Editing a minibinder against an ABC transporter subunit

A phenylalanine stands out on one strand of our target, offering a binder an aromatic ring to lean on and backbone to pair with. The target is the ATP-binding protein of a Micrococcales ABC transporter, or possibly one domain of it.

Target sequence: MLLPELTALENVALALMLNGSNRELAEGYAARWLTALGLGGMEQRRIGELSGGQAQRVAIARAQVTGANVIFADEPTGALDSNTSAEVMDALLDSTVGMGKTLVVVTDPSVAARCGRLIELRDGRVVRDGRVVRDTAQEQFPASASAPSSTAISTSWSVQ

Starting binder: SEYYHFQVKNPDIDILINIDSVGKKTRRLYVFAKDEISEETDKLIKEGVKDYVKIVEILKKLL

All structures and binding outcomes here are computed, not measured. The binder's second and third strands pair with target strands, while its helix helps cover that phenylalanine, target F72. Each mutant is made from the template, the best design so far. Residues are the binder's unless marked as the target's.

L16 rests against target A59 and I60, while loop residues P11 and A33 only graze the target. Is the P11S/L16E/A33L mutant going to bind worse?

Prediction: no, about equally. E16 loses the packing and L33 meets target T102. Position 16 keeps its backbone bonds to target F72 and D74, which may matter more than its side chain.

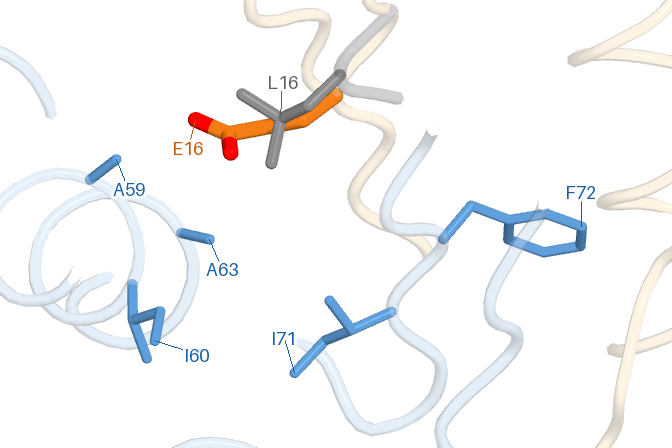
L16E near target A59 and I60, with the old side chain gray, the new orange and target residues blue. These views use one predicted model apiece and draw its polar contacts as dashes; some don't hold up in repeat predictions, and the text doesn't count them.

Loop residue D12 pairs with the backbone of target N69 and V70 and also hydrogen-bonds to that asparagine. How would you characterise the effect of D12N?

Prediction: neutral, with binding essentially unaltered. The amide keeps these bonds, so the charge seems dispensable.

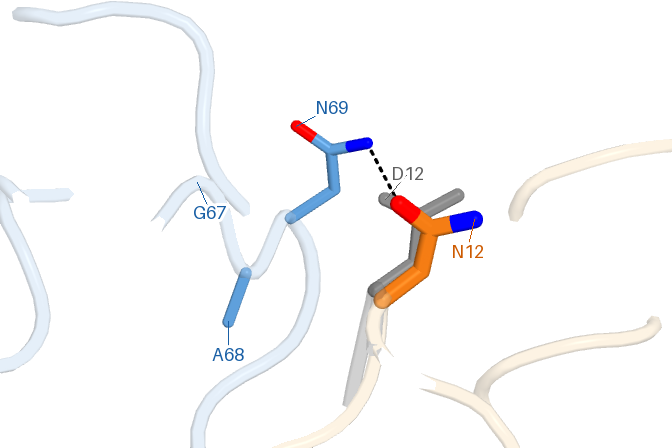
D12N beside target A68 and N69.

On the third strand, R27 pairs with target L121, and Y30 lies against target T107, A112, C115 and L118. Helix residue L44 touches target V70. What happens if R27Y/Y30F/L44P goes in?

Prediction: binding decreases sharply. The mutant cannot be placed reliably, so contacts offer no explanation. Proline may disrupt the helix, but that edit is not isolated.

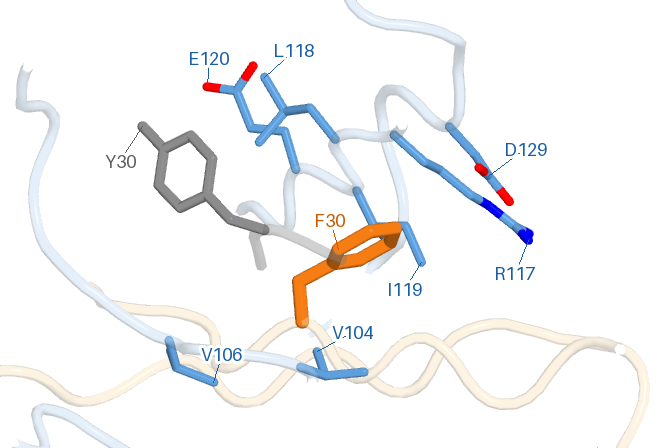
Y30F, overlaid on the template's pose, near target V104, V106 and L118.

I13 touches target F72 and R27 pairs with target L121, while R28 contacts target P109 and L118 and forms a salt bridge with target E120. In which direction does I13L/R27P/R28L push binding?

Prediction: nowhere much. L13 shifts to target V70, P27 packs against target L121, and L28 lies along target L118 and E120. Nonpolar contact may offset losing the bridge and several nearby polar links.

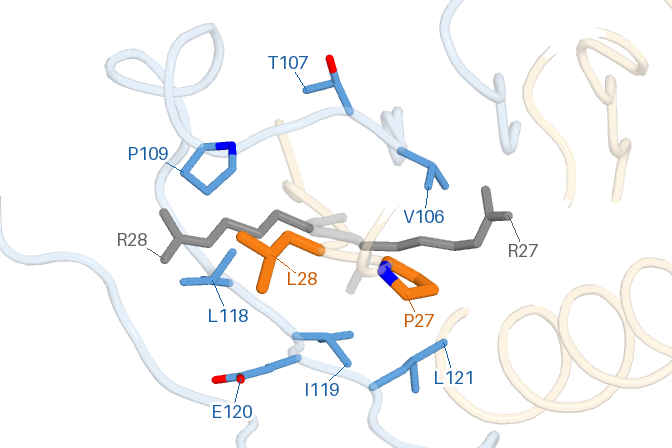
R28L and R27P near target L118, E120 and L121.

H5 brushes target M1 and R62, loop residue K25 bonds to the backbone of target D123, and R28 bridges to target E120. What does H5Q/K25H/R28L do to binding?

Prediction: nothing notable. Q5 reaches target A63 and H25 adds a hydrogen bond to target D123. The salt bridge again looks replaceable.

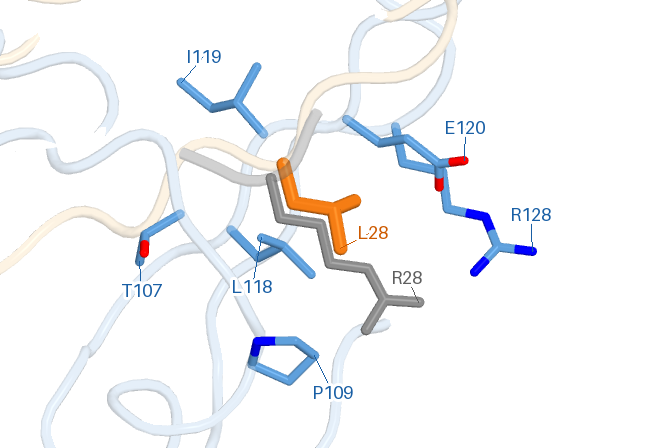
R28L near target P109, L118 and E120.

Third-strand F32 sits against target L93, V105 and C115. I17 skims target D74, and helix residue K46 lies near the similarly charged target R117. Is the I17V/F32I/K46R mutant going to bind worse?

Prediction: no, better, and it becomes the template. I32 trades target V105 for target V97, V111 and R114. R46 stays near target R117 but gains a salt bridge to target D129, while V17 changes little. A branched side chain may suit the largely nonpolar patch, or the bridge may help; we cannot separate them.

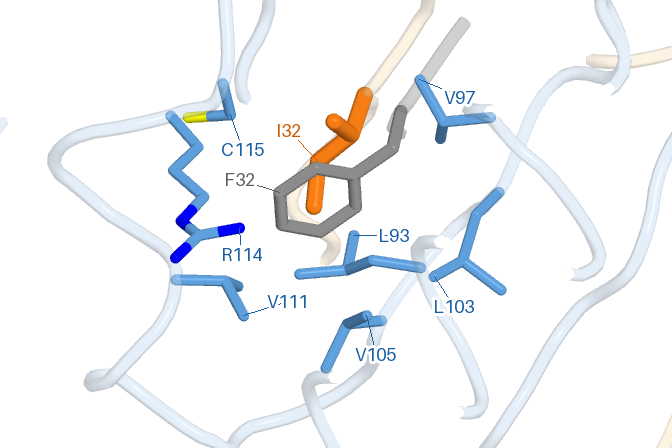
F32I among target L93, V97, V111 and C115.

D12 bonds to target N69 and K25 to target D123. Y30 now nestles among target D108, P109, V111, A112, C115 and L118. How would you characterise D12N/K25S/Y30F?

Prediction: neutral for binding. All three positions keep their contacts, which apparently need neither the charges nor the hydroxyl.

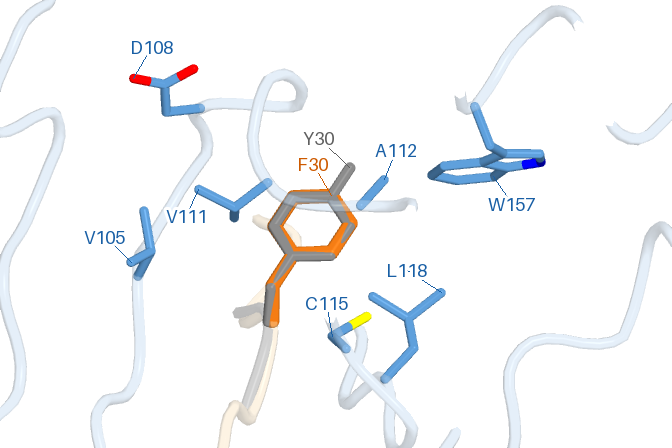
Y30F near target V111, A112 and L118.

With Y30 in that same pocket, what happens if Y30F comes alone?

Prediction: binding stays put. Phenylalanine touches the same neighbours, suggesting that the ring does the packing. Y30F is thus an unlikely cause of the earlier collapse, though that template differs.

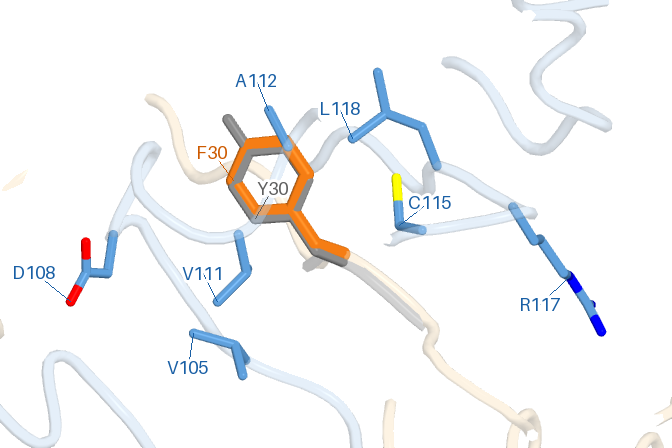
Y30F near target D108, V111 and C115.

V8 has no lasting contact, L16 touches target I60, and loop residue S21 hydrogen-bonds to target D74 and touches target E75. In which direction does V8H/L16W/S21D push binding?

Prediction: neither way. W16 meets target A63, H8 stays free, and D21 disengages, perhaps repelled by the acids. Preserved strand pairing may explain the tolerance.

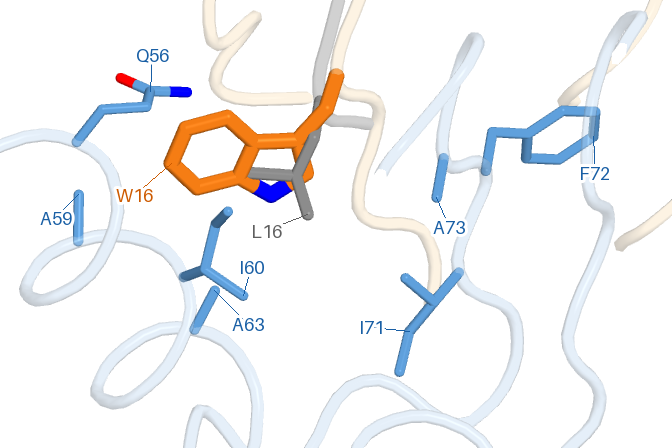
L16W near target I60, A63 and F72.

Second-strand D14 hydrogen-bonds to target T66 and touches target A68. What does D14S do to binding?

Prediction: it strengthens binding, and the edit joins the template. Serine bonds to the backbone of target A63 and stays paired with target V70 and F72, while N18 now pairs with target D74. A small, uncharged side chain probably lets the strand settle better.

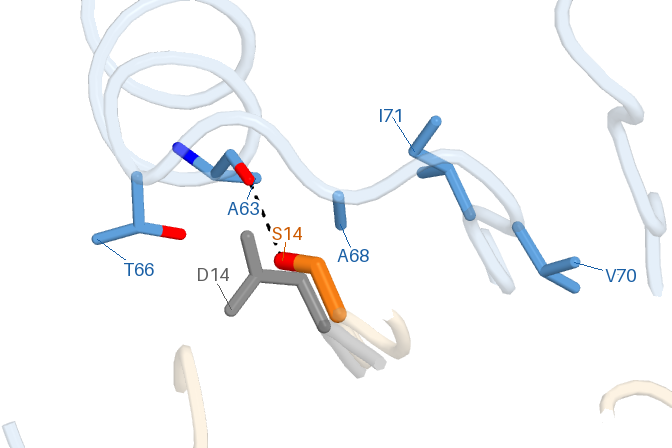
D14S near target A63, T66 and A68.

Helix residue V53 touches target G124. Is the V53L mutant going to bind worse?

Prediction: no, about equally. The longer leucine also reaches target L121, but L29 and Y52 already cover it, perhaps leaving little to gain.

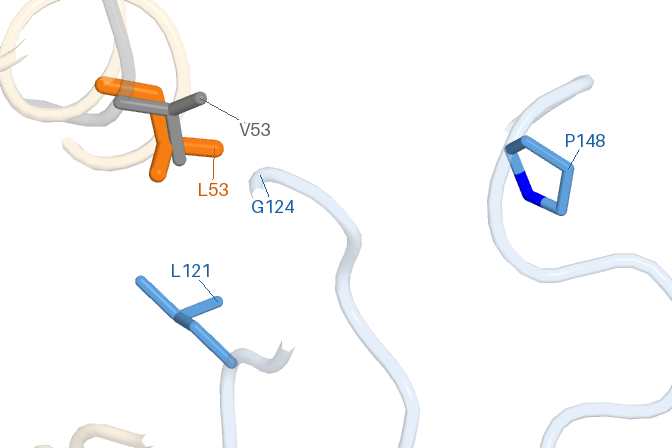
V53L beside target L121 and G124.

I15 on the second strand and V49 on the helix both press against target F72, while K25 pairs with target D123. How would you characterise I15R/K25Q/V49E?

Prediction: strongly unfavourable; binding suffers greatly. R15 still touches the ring, E49 turns to target V126, and Q25 keeps its backbone bond. Charges in a hydrophobic cluster are the likely cost, though no single edit can be blamed.

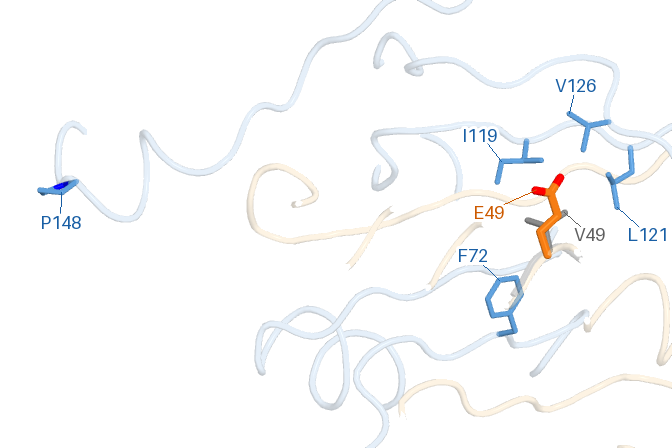
V49E near target F72, I119 and V126.

L44 leans from the helix onto target V70. What happens if L44M goes in?

Prediction: binding stays about level. Methionine keeps the contact, presumably because it too is nonpolar and comfortable in a helix.

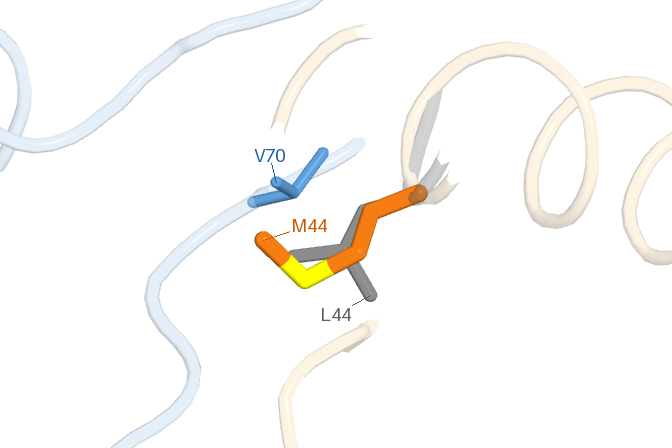
L44M beside target V70.

E36 sits in a loop without a stable target partner. In which direction does E36R push binding?

Prediction: nowhere; it stays put. Arginine finds no partner either, which probably explains why reversing the charge matters so little.

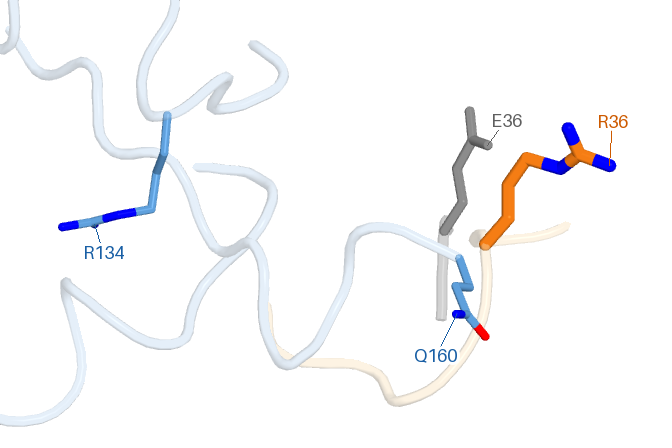
E36R with target R134 and Q160.

S14 bonds to target A63, K25 pairs with target D123, and Y30 fills the pocket around target V111. What does S14N/K25D/Y30L do to binding?

Prediction: it weakens binding. N14 adds contacts with target T66 and A68, as aspartate had. D25 puts a negative charge beside target D123. L30 gains target W157 but loses target D108, P109 and L118. Extra bulk at 14, repulsion and the missing ring could each contribute.

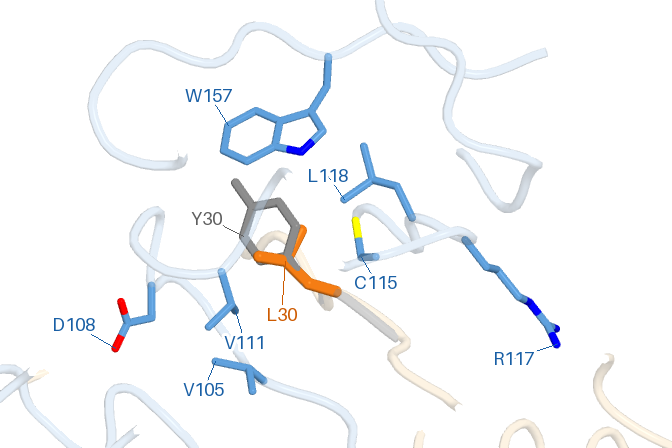
Y30L near target V111, C115 and W157.

First-strand Y3 lies against target Q56, E75 and P76 and bonds to the backbone of target M1, E75 and G78. Is the Y3V mutant going to bind worse?

Prediction: no, about equally. Valine keeps only target Q56. L16 picks up target A63 and A73, but the contacts do not fully explain the tolerance.

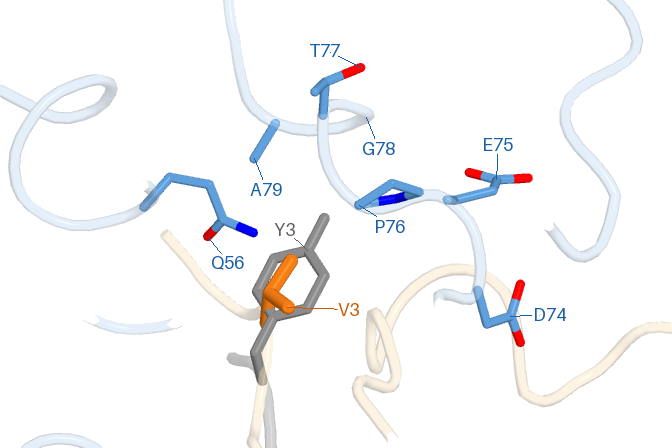
Y3V near target Q56, E75 and P76.

E2, near the start of the chain, holds no persistent contact. How would you characterise E2V?

Prediction: neutral, with binding much as before. Valine meets target M1, but contact between chain ends is probably worth little.

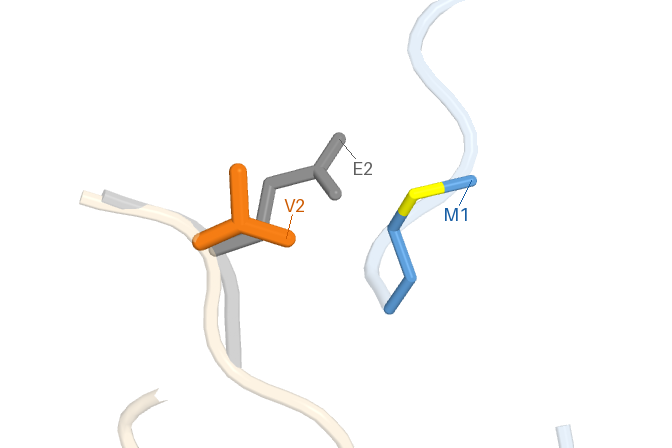
E2V beside target M1.

Along the helix, V49 touches target F72, Y52 bonds to target D74 and covers target V106 and L121, and I55 has no regular target partner. What happens with V49M/Y52H/I55W?

Prediction: binding holds steady. M49 keeps the ring and adds target I119 and V126, H52 retains only the hydrogen bond, and W55 stays off the target. Packing gains and losses may cancel.

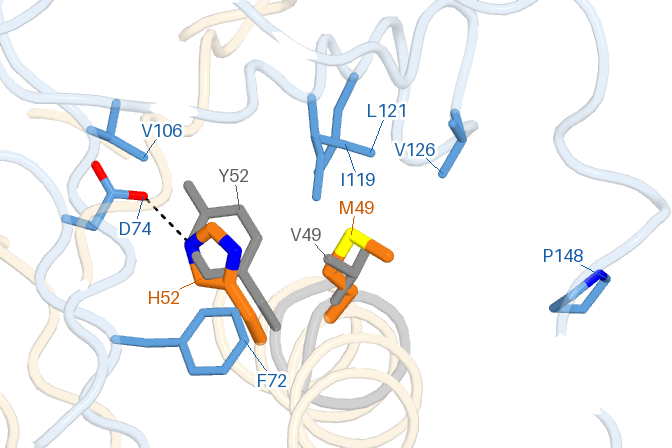
Y52H and V49M near target F72, D74 and L121.

V8 is unengaged in its loop, K25 pairs with target D123, and Y30 occupies its pocket. In which direction does V8P/K25S/Y30F push binding?

Prediction: neither up nor down. P8 stays unengaged, while S25 and F30 preserve the contacts. This loop seems to accommodate proline.

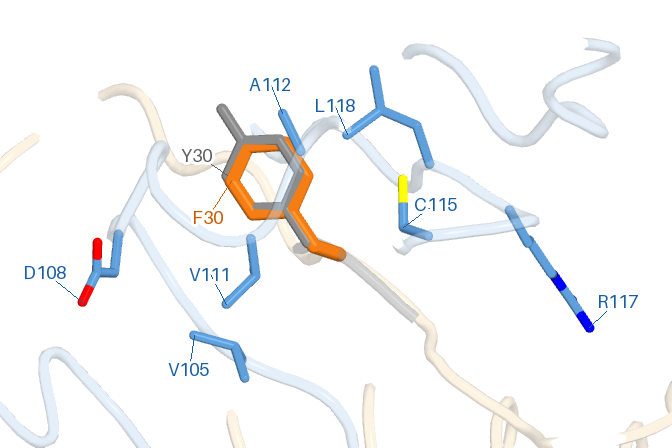
Y30F among target V111, C115 and L118.

The best design overall carries D14S/I17V/F32I/K46R. It is predicted to bind far better than the start, with a confidently modelled interface.

Final binder: SEYYHFQVKNPDISILVNIDSVGKKTRRLYVIAKDEISEETDKLIREGVKDYVKIVEILKKLL

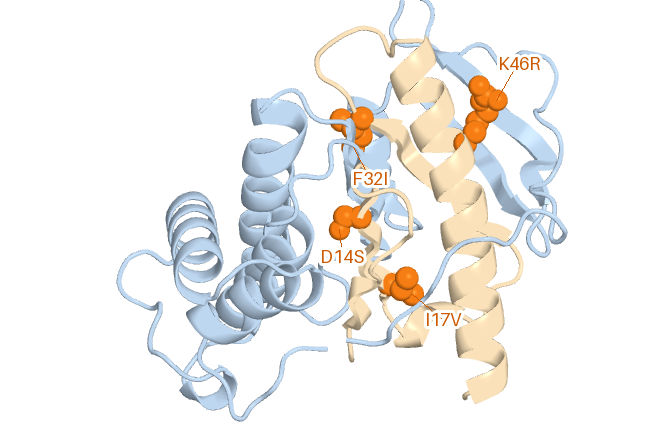
The final complex, target pale blue and binder pale orange, with changed side chains as orange spheres.

So what does this target want? The predictions favor backbone pairing along binder positions 12 to 18 and 25 to 32, with small, neutral serine at 14 and an aromatic ring at 30. They favor isoleucine at 32, arginine at 46 and valine at 17 as a set. Nonpolar side chains at 15 and 49 appear to suit target F72, and leucine or methionine at 44 suits target V70. Side chains at 3, 16 and 28 are more forgiving.

The changes to avoid, each inferred from a mutant with several edits, are charges against target F72, proline in the helix, an acid beside target D123, and loss of the ring at 30.